# Antibody Fv binder to a Rhodobacterales dioxygenase domain

Target, an aromatic-ring-hydroxylating dioxygenase alpha subunit C-terminal domain-containing protein from Rhodobacterales: MLVNSDALFPYPIEPGTRIVPEVTMRFPYRWWLNSELRLTADPEVRAAAFDLICISQDEDPPGTLPTNEEMLARMSGFTLDEWLRLMRRDPSPLHGWELANCGARGIRHYHPVCLRIAQEALSGDATP

Starting binder, an antibody Fv with VH and VL each numbered sequentially from its own first residue: VH: QVQLQQWGAGLLKPSETLSLTCGVYGESYKGYSWSWVRQPPGKRLEWIGEINRKRRTLYHPSLKSRVTISLDMSKNQFSLNLTSVTAADTAVYFCARYDANEKPGLDPWGQGTLVTVSS VL: DIQMTQSPSFVSASVGDRVTITCRASQGVSNEFAWYQQKPGKAPKLVIYAASKLQSGVPSRFSGSGSGTEFTLTISSLQPEDFATYYCQHDYVYTSFGQGTKLEIK

Backbone model:
């Protein structure tokens, strides 16, 4: 079933934007340690989810992930079957991710925390 | 306790769309997926697919091109649409709850609906 | 696609007998495996989940074992209400069921 992209959250980072390699991300570790995902998910799911948080920062736009299951599997280092097995879990590796309209990049997953990390990296503000 | 109750048309002609609805009573939708399974007369159970609270679907590959499962959280209902039916789709159709976490398995099940496809 | 093959297809046994039903998967499914009981005209009921764990409300005479590709369901002392068809099931990636074993009590 097709999703109506006009009704989705308009992702605020423009396509083609890249985080420069020299910037280290500020990871909100207290959020992670107290998250439902980290506290309750199977270890395999937690590992995949953490990798995806990091992977998203190199995506276009930063802080997003594709919706295609085969691409998600490859990005995470899984076969498609292995990925689908993890996605049947609750929490799944995409726990907390939502759909967004990413303009020319189409519909992608975003995570509010990954968006904040990317915005901070793009602003160049190292420490307030 | 959770109880599932299902309804929909039981007699179809070839090429029509099968449409069934399952109501969920006494349950929230946390941690569960909602499944459809069918059983042709005298044959084994056939899993059709499932939908979770995030509306992510998973369909058996043999049926994927014809199946749509939908979730209406405001009504605590989920539905099955199967397009372009033939006599091979004659079966008892069951809805069931799938627990992805603590007790992996289908429990409970709806009462079943016989769907007959005739000329 | 993972094929599930049950044996035997039919069992005829007396009350009090021990019955074992086996199921073979065409490839490994770890412990992502369950057993169901179905009586005529009724929906199936979950008996065993995660290969070996007993579902709530199921009598302790039922037990499951196995992992990977070979699984068994054992009923240690048959009761009249155990007359049913039993299905194995994996939920490794998709869900698939075996062809069933009909248990008749004599």
């Amino acid at each position: 079933m097709l999703v109506n992209s006009d009704a989705l959250f308009p992702y605020p980072i423009e396509p083609g934007t890249r985080i420069v390699p020299e910037v280290t991300m500020r990871f909100p570790y207290r959020w992670w340690l107290n998250s439902e995902l980290r506290l309750t998910a199977d270890p395999e799911v937690r590992a995949a989810a953490f990798d995806l948080i990091c992977i998203s920062q190199d995506e276009d736009p930063p802080g997003t992930l594709p919706t295609n299951e085969e691409m998600l599997a490859r990005m995470s280092g899984f076969t498609l079957d292995e990925w689908l097995r993890l996605m049947r879990r609750d929490p799944s590796p995409l726990h907390g991710w939502e759909l967004a309209n990413c303009g020319a990049r189409g519909i992608r997953h975003y995570h509010p925390v990954c968006l904040r990390i990317a915005q901070e990296a793009l602003s160049g503000d190292a420490t307030p | 306790q959770v109880q599932l109750q299902q309804w929909g048309a039981g007699l179809l002609k070839p090429s029509e769309t099968l449409s069934l609805t399952c109501g969920v009573y006494g349950e929230s939708y946390k941690g569960y997926s909602w499944s459809w399974v069918r059983q042709p007369p005298g044959k084994r159970l056939e899993w059709i697919g499932e939908i979770n609270r995030k509306r992510r679907t998973l369909y058996h590959p043999s049926l994927k091109s014809r199946v749509t499962i939908s979730l209406d959280m405001s009504k605590n209902q989920f539905s099955l649409n199967l397009t372009s039916v033939t006599a091979a789709d004659t079966a008892v159709y069951f809805c069931a709850r799938y627990d992805a976490n603590e007790k992996p398995g289908l429990d409970p099940w709806g009462q079943g609906t016989l769907v007959t496809v005739s000329s | 696609d993972i094929q599930m093959t049950q044996s035997p297809s039919f069992v005829s046994a007396s009350v009090g007998d021990r019955v074992t039903i086996t199921c073979r998967a065409s490839q490994g499914v770890s412990n992502e495996f369950a057993w169901y009981q179905q009586k005529p005209g009724k929906a199936p009921k979950l008996v065993i989940y995660a290969a070996s764990k007993l579902q709530s409300g199921v009598p302790s005479r039922f037990s499951g074992s196995g992992s990977g590709t070979e699984f068994t369901l054992t009923i240690s002392s048959l009761q009249p209400e155990d007359f049913a068809t039993y299905y194995c099931q994996h939920d490794y990636v998709y869900t698939s069921f075996g062809q069933g074993t009909k248990l008749e009590i004599k």

Every structure and outcome on this page is computed rather than measured, so real binding may turn out differently.

## VH position 58, in CDR-H2

The first round puts glycine in place of Leu58 in VH. From what the model says, this mutation likely diminishes binding by a large margin, so the starting design stays as the reference. Leu58 sits in CDR-H2, where its side chain packs against the target's Arg88. Glycine has no side chain to offer there, and the model cannot place it reliably against the target. The loss of nonpolar surface over Arg88 is a reasonable explanation for the drop.

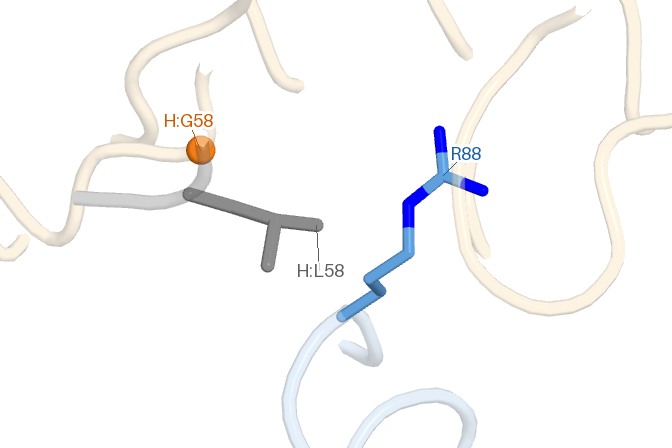
Glycine in place of VH Leu58, with the old side chain in gray, the new residue in orange and the target's Arg88 in blue. Dashes in these pictures mark polar contacts in a single prediction; a bond that most other predictions lack is treated as absent in the text.

The next round tries the opposite change in size at the same position: phenylalanine in place of VH Leu58. Regarding the target, this variant is predicted to be a worse binder than the reference, which therefore remains the starting design. The new ring does make contact, covering the target's Met87 as well as Arg88. Meanwhile, over in VL, Tyr94 loses the hydrogen bond its backbone makes to Arg88. The larger side chain may gain local packing at the expense of the fit elsewhere.

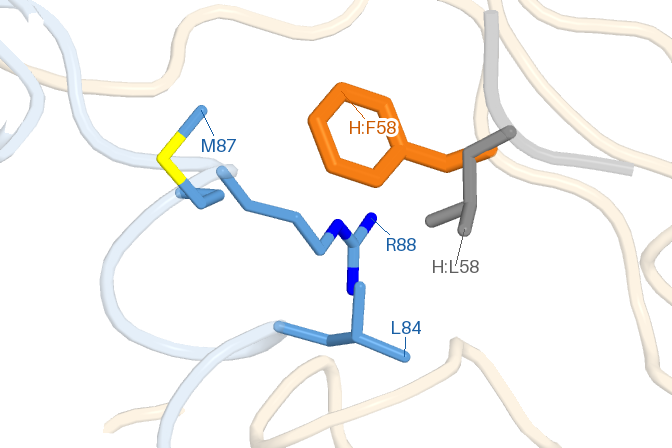
Phenylalanine in place of VH Leu58, shown with the target's Leu84, Met87 and Arg88.

## CDR-H3, CDR-H2 and CDR-L3 around Arg85, Arg88 and Asp90

This round makes two mutations together: aspartate in place of Asn101 in CDR-H3 of VH, and tryptophan in place of Tyr94 in CDR-L3 of VL. The pair is predicted to compromise affinity for the target severely, and the reference does not change. In the reference, the Asn101 side chain hydrogen-bonds to the backbone of the target's Asp90 and packs on that residue, while VL Tyr94 uses its own backbone to hydrogen-bond to Arg88. Neither replacement has a dependable position in the model. Aspartate does bring a negative charge close to the negative Asp90, which may contribute, but the round cannot show how much of the loss belongs to each mutation.

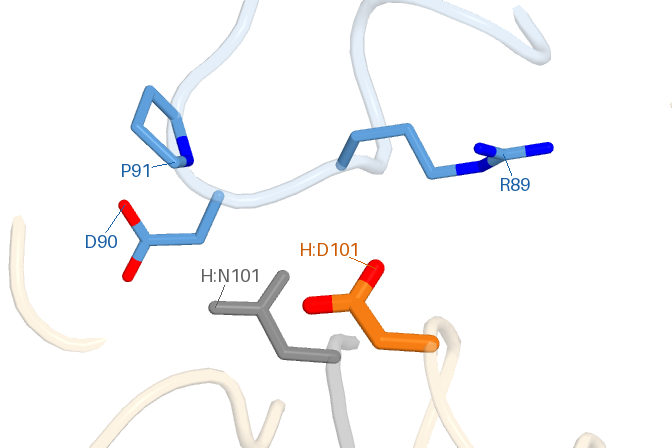
Aspartate in place of VH Asn101, shown with the target's Arg89, Asp90 and Pro91.

Two CDR-H2 residues change next, with tyrosine in place of VH Glu50 and glutamine in place of VH Leu58. If both are introduced into the binder, binding to the target is expected to weaken greatly, so the starting design is still the reference. Glu50 forms a salt bridge with the target's Arg88, and Leu58 packs on the same arginine. After the change, neither new side chain is placed with any certainty. Tyrosine lacks the negative charge that pairs with Arg88, a likely part of the problem, although the two effects cannot be separated here.

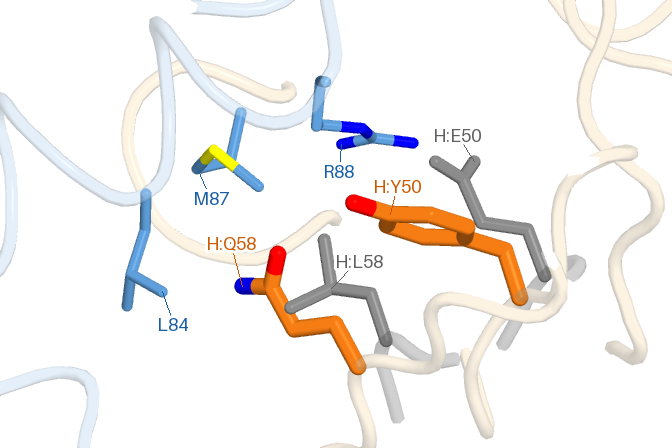
Tyrosine in place of VH Glu50 and glutamine in place of VH Leu58, shown with the target's Leu84, Met87 and Arg88.

In CDR-L3, aspartate now takes the place of VL Tyr92. Carrying this mutation, the binder is predicted to bind worse than the reference, and the change is dropped. Tyr92 lays its ring against the target's Arg85. On paper, a negative charge might suit a positive arginine, yet the model finds no trustworthy position for Asp92. The likelier reading is that the small acid does not make up for the lost aromatic surface.

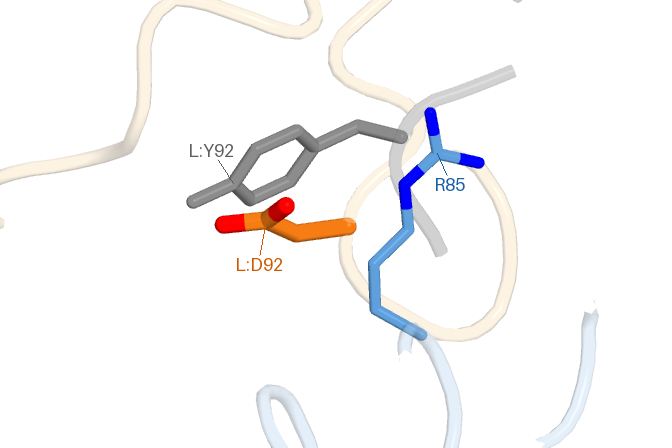
Aspartate in place of VL Tyr92, shown with the target's Arg85.

## The far end of CDR-H3, and VL position 91

Serine in place of VH Leu106 alters the later part of CDR-H3. From what the model says, this mutation likely enhances binding, and the design carrying it becomes the reference. Neither leucine nor serine has a lasting contact with the target at this position. Elsewhere in the loop, the backbone of Ala100 gains a hydrogen bond with the backbone of the target's Asp90, while Asn101 no longer packs on Asp90. With one contact gained and another lost, the contacts do not clearly explain the improvement.

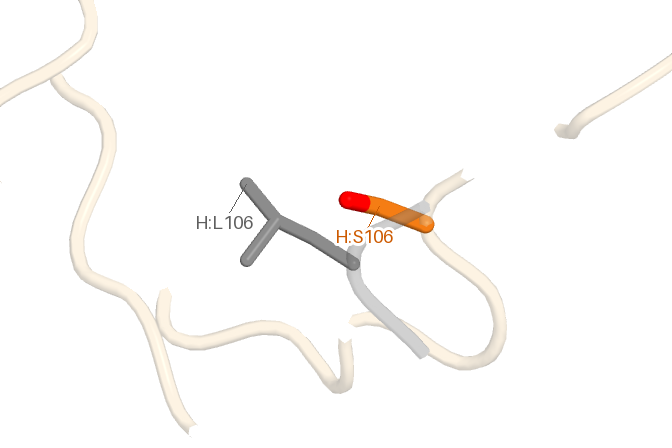
Serine in place of VH Leu106, with no target residue close enough to be drawn.

The following round puts glutamate in place of VL Asp91 in CDR-L3. Regarding the target, this variant is predicted to be a worse binder than the reference, so the Ser106 design is kept. The backbone of Asp91 hydrogen-bonds to the target's Arg88; with glutamate, only a faint contact with that arginine remains. The backbone hydrogen bond between VH Ala100 and Asp90 disappears too. Since the charge is unchanged, the extra length of glutamate is the more plausible source of trouble.

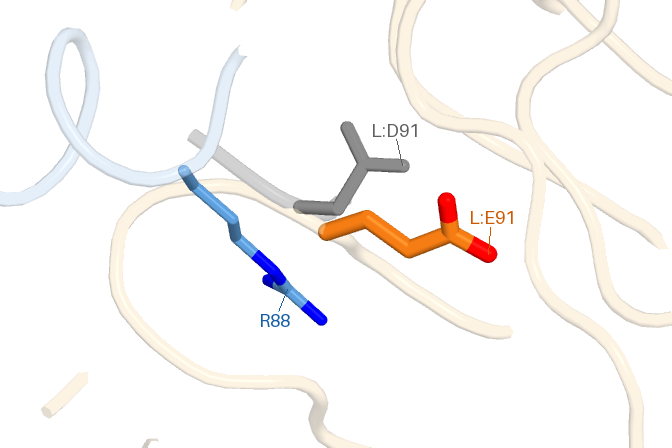
Glutamate in place of VL Asp91, shown with the target's Arg88.

## VH position 56, in CDR-H2

Here lysine stands in place of VH Arg56. The mutation is predicted to compromise affinity for the target, and the reference is unchanged. Arg56 does two jobs in CDR-H2: it forms a salt bridge with the target's Glu69 and packs on Met87. Lysine keeps the salt bridge but not the packing. This suggests that a positive charge alone is not enough at this position, and that the surface laid over Met87 matters as well.

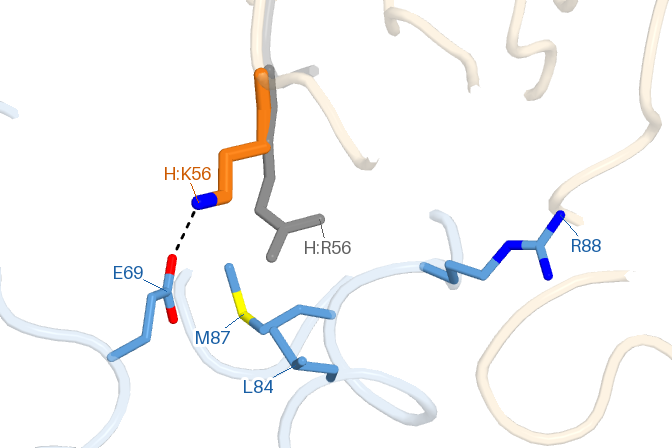
Lysine in place of VH Arg56, shown with the target's Glu69, Leu84, Met87 and Arg88.

The same position is then given tryptophan in place of VH Arg56. If this mutation is introduced into the binder, binding to the target is expected to improve, and the resulting design becomes the new reference. Trp56 gives up the salt bridge but hydrogen-bonds to Glu69, and it packs on both Met87 and Arg88. Its neighbor Leu58 also gains packing on the target's Leu84. A broad aromatic side chain that can still hydrogen-bond seems to suit this patch better than a charged one.

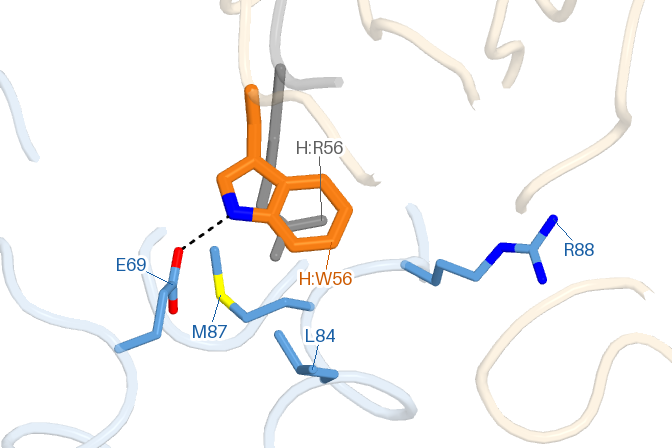
Tryptophan in place of VH Arg56, shown with the target's Glu69, Leu84, Met87 and Arg88.

## CDR-H1 and CDR-H3 around Asp90

This round pairs serine in place of VH Gly31 in CDR-H1 with tryptophan in place of VH Asn101 in CDR-H3. Carrying both, the binder is predicted to bind worse than the reference, which stays the Trp56 design. The backbone of Gly31 hydrogen-bonds to the target's Asp90, whereas Ser31 only grazes it. Trp101 packs on Thr40, Asp90 and Pro91 and retains a backbone hydrogen bond to Arg89, but the side-chain hydrogen bond from Asn101 to the backbone of Asp90 is gone. The salt bridge between VH Lys30 and the target's Glu36 is lost as well. The added packing apparently does not repay these polar losses, whichever mutation causes them.

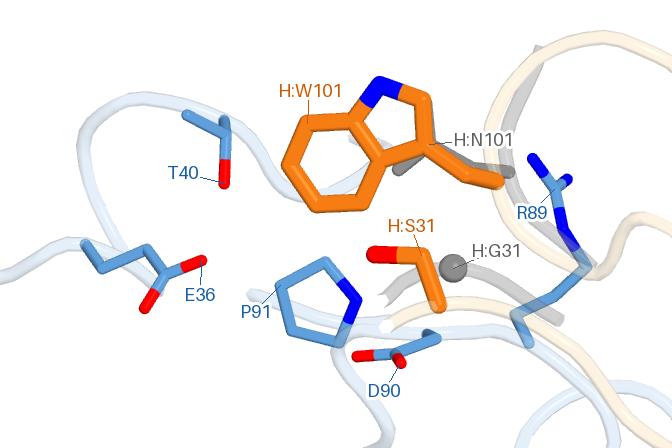
Serine in place of VH Gly31 and tryptophan in place of VH Asn101, shown with the target's Glu36, Thr40, Arg89, Asp90 and Pro91.

Next door in CDR-H3, glycine replaces VH Ala100. From what the model says, this mutation likely diminishes binding, and it is not carried forward. Ala100 packs on the target's Arg89 and shares a backbone-to-backbone hydrogen bond with Asp90. Gly100 has only light contact with Arg88, Arg89 and Asp90. Two neighboring contacts vanish too: the Lys30 salt bridge with Glu36 and the Asn101 side-chain hydrogen bond to the backbone of Asp90. Glycine is more flexible than alanine, which may leave this stretch of the loop less well held.

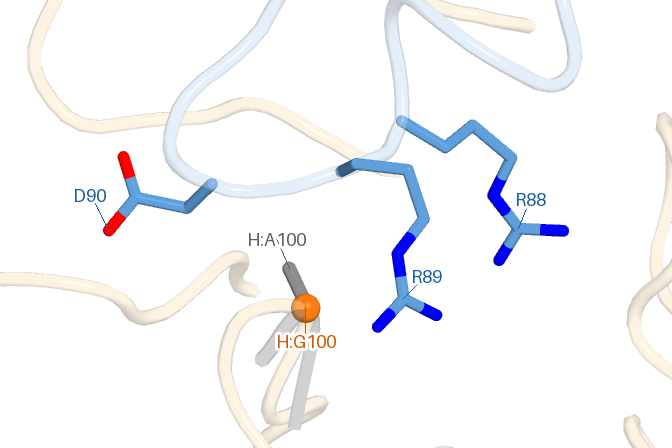
Glycine in place of VH Ala100, shown with the target's Arg88, Arg89 and Asp90.

## CDR-H3 and CDR-L3 along the arginines

Two mutations arrive together: tyrosine in place of VH Pro104 and serine in place of VL Asp91. Regarding the target, this double variant is predicted to be a better binder than the reference, and it takes over that role. Tyr104 touches the target's Arg89 as lightly as proline did, and Ser91 preserves the backbone hydrogen bond to Arg88. Other contacts shift. Trp56 now packs on Leu84, VL Glu32 adds a salt bridge with Arg89, and the backbone of VL Tyr94 hydrogen-bonds to Arg88; the backbone hydrogen bonds from VH Ala100 to Asp90 and from Asn101 to Arg89 are lost. Position 91 evidently does not need an acidic side chain to keep its contact, but the gain cannot be assigned to either mutation.

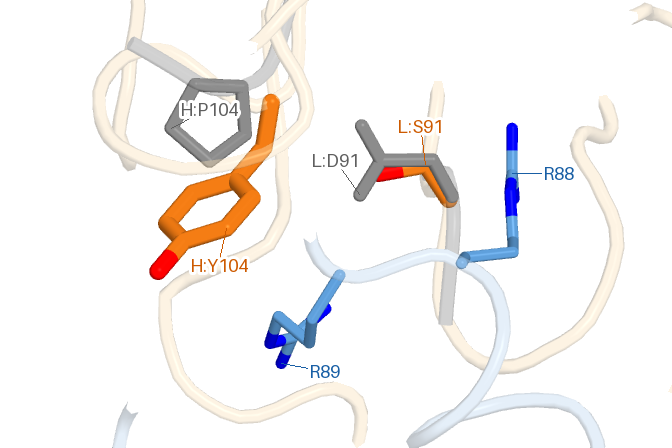
Tyrosine in place of VH Pro104 and serine in place of VL Asp91, shown with the target's Arg88 and Arg89.

Glutamine in place of VL Val93 comes next. The mutation is predicted to compromise affinity for the target, leaving the reference as it is. Val93 packs on the target's Asp81 while its backbone hydrogen-bonds to Arg88. Gln93 still packs on Asp81, but the backbone hydrogen bond is missing. The longer, polar side chain may disturb how the loop sits, even though the backbone is what makes the lost bond.

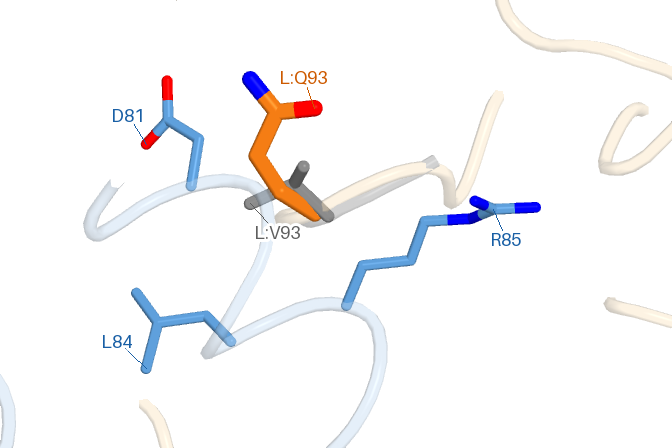
Glutamine in place of VL Val93, shown with the target's Asp81, Leu84 and Arg85.

Another pair follows, with histidine in place of VH Tyr29 in CDR-H1 and arginine in place of VL Ser91. If both are introduced into the binder, binding to the target is expected to weaken greatly, so neither is kept. Tyr29 makes only a slight contact with Asp90, and His29 makes no steady one. Arg91 packs on the target's Arg88 and its side chain hydrogen-bonds to the backbone there, but it also sets two positive charges close together. That repulsion is a plausible cause. VH Tyr98 stops packing on Arg88 and VL Glu32 loses its salt bridge with Arg85, and the share of each mutation remains unknown.

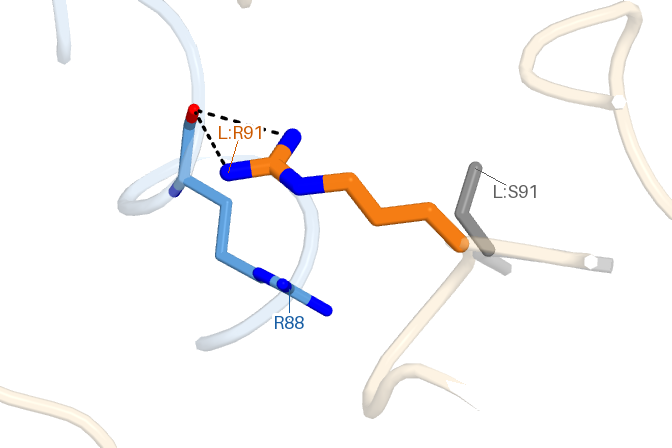
Arginine in place of VL Ser91, shown with the target's Arg88.

The last round returns to VL Tyr92, this time with histidine in its place. Carrying this mutation, the binder is predicted to bind about as well as the reference, which is retained. His92 still packs on the target's Arg85 and adds a hydrogen bond to it. Keeping an aromatic ring over the arginine may be what preserves the prediction, with the extra hydrogen bond bringing no visible advantage.

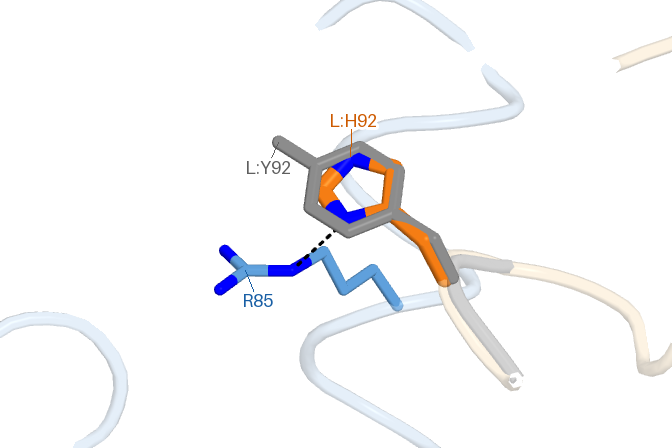
Histidine in place of VL Tyr92, shown with the target's Arg85.

## The final design

The best design overall is the reference from the Tyr104 and Ser91 round. It differs from the start by Trp56, Tyr104 and Ser106 in VH and Ser91 in VL, and it is predicted to bind far better than the starting design.

Final binder, VH and VL: VH: QVQLQQWGAGLLKPSETLSLTCGVYGESYKGYSWSWVRQPPGKRLEWIGEINRKRWTLYHPSLKSRVTISLDMSKNQFSLNLTSVTAADTAVYFCARYDANEKYGSDPWGQGTLVTVSS VL: DIQMTQSPSFVSASVGDRVTITCRASQGVSNEFAWYQQKPGKAPKLVIYAASKLQSGVPSRFSGSGSGTEFTLTISSLQPEDFATYYCQHSYVYTSFGQGTKLEIK

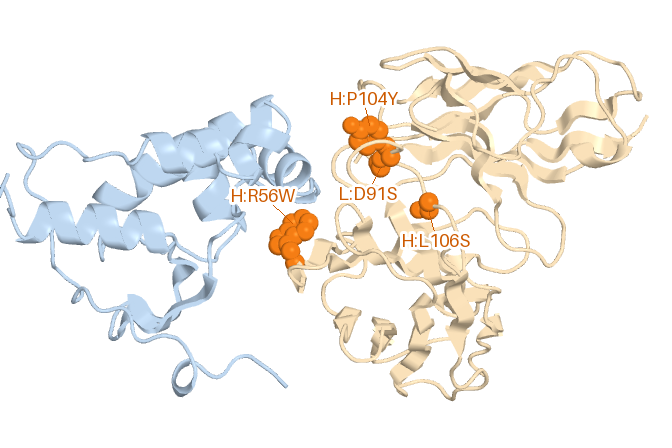
The whole final complex, with the target in pale blue, the binder in pale orange and the side chains that differ from the start as orange spheres.

## What this target wants from a binder

The predictions favor a binder built around the target's Arg88, with support from Arg85, Glu69 and Asp90. In CDR-H2, VH position 58 favors leucine: glycine and phenylalanine each look worse alone, and glutamine fails in a pair. Position 56 favors a broad aromatic that can also hydrogen-bond to Glu69, and tryptophan is preferred to arginine, with lysine weaker still. An acid at position 50 pairs well with Arg88, although its replacement is tested only alongside another mutation.

Around Asp90, the predictions favor keeping alanine at VH position 100. Gly31 and Asn101 also look worth keeping, more tentatively, since their replacements are tested only in pairs. In CDR-L3, an aromatic ring at position 92 suits Arg85, and valine at 93 is preferred to glutamine. Position 91 seems to favor a small residue such as serine. Glutamate there looks worse, and arginine, tested in a pair, risks repulsion with Arg88.

Contacts alone are an incomplete guide. Serine at VH position 106 is predicted to help without touching the target, while several mutations that add packing are predicted to hurt. New surface is worth most when the surrounding hydrogen bonds and salt bridges survive it.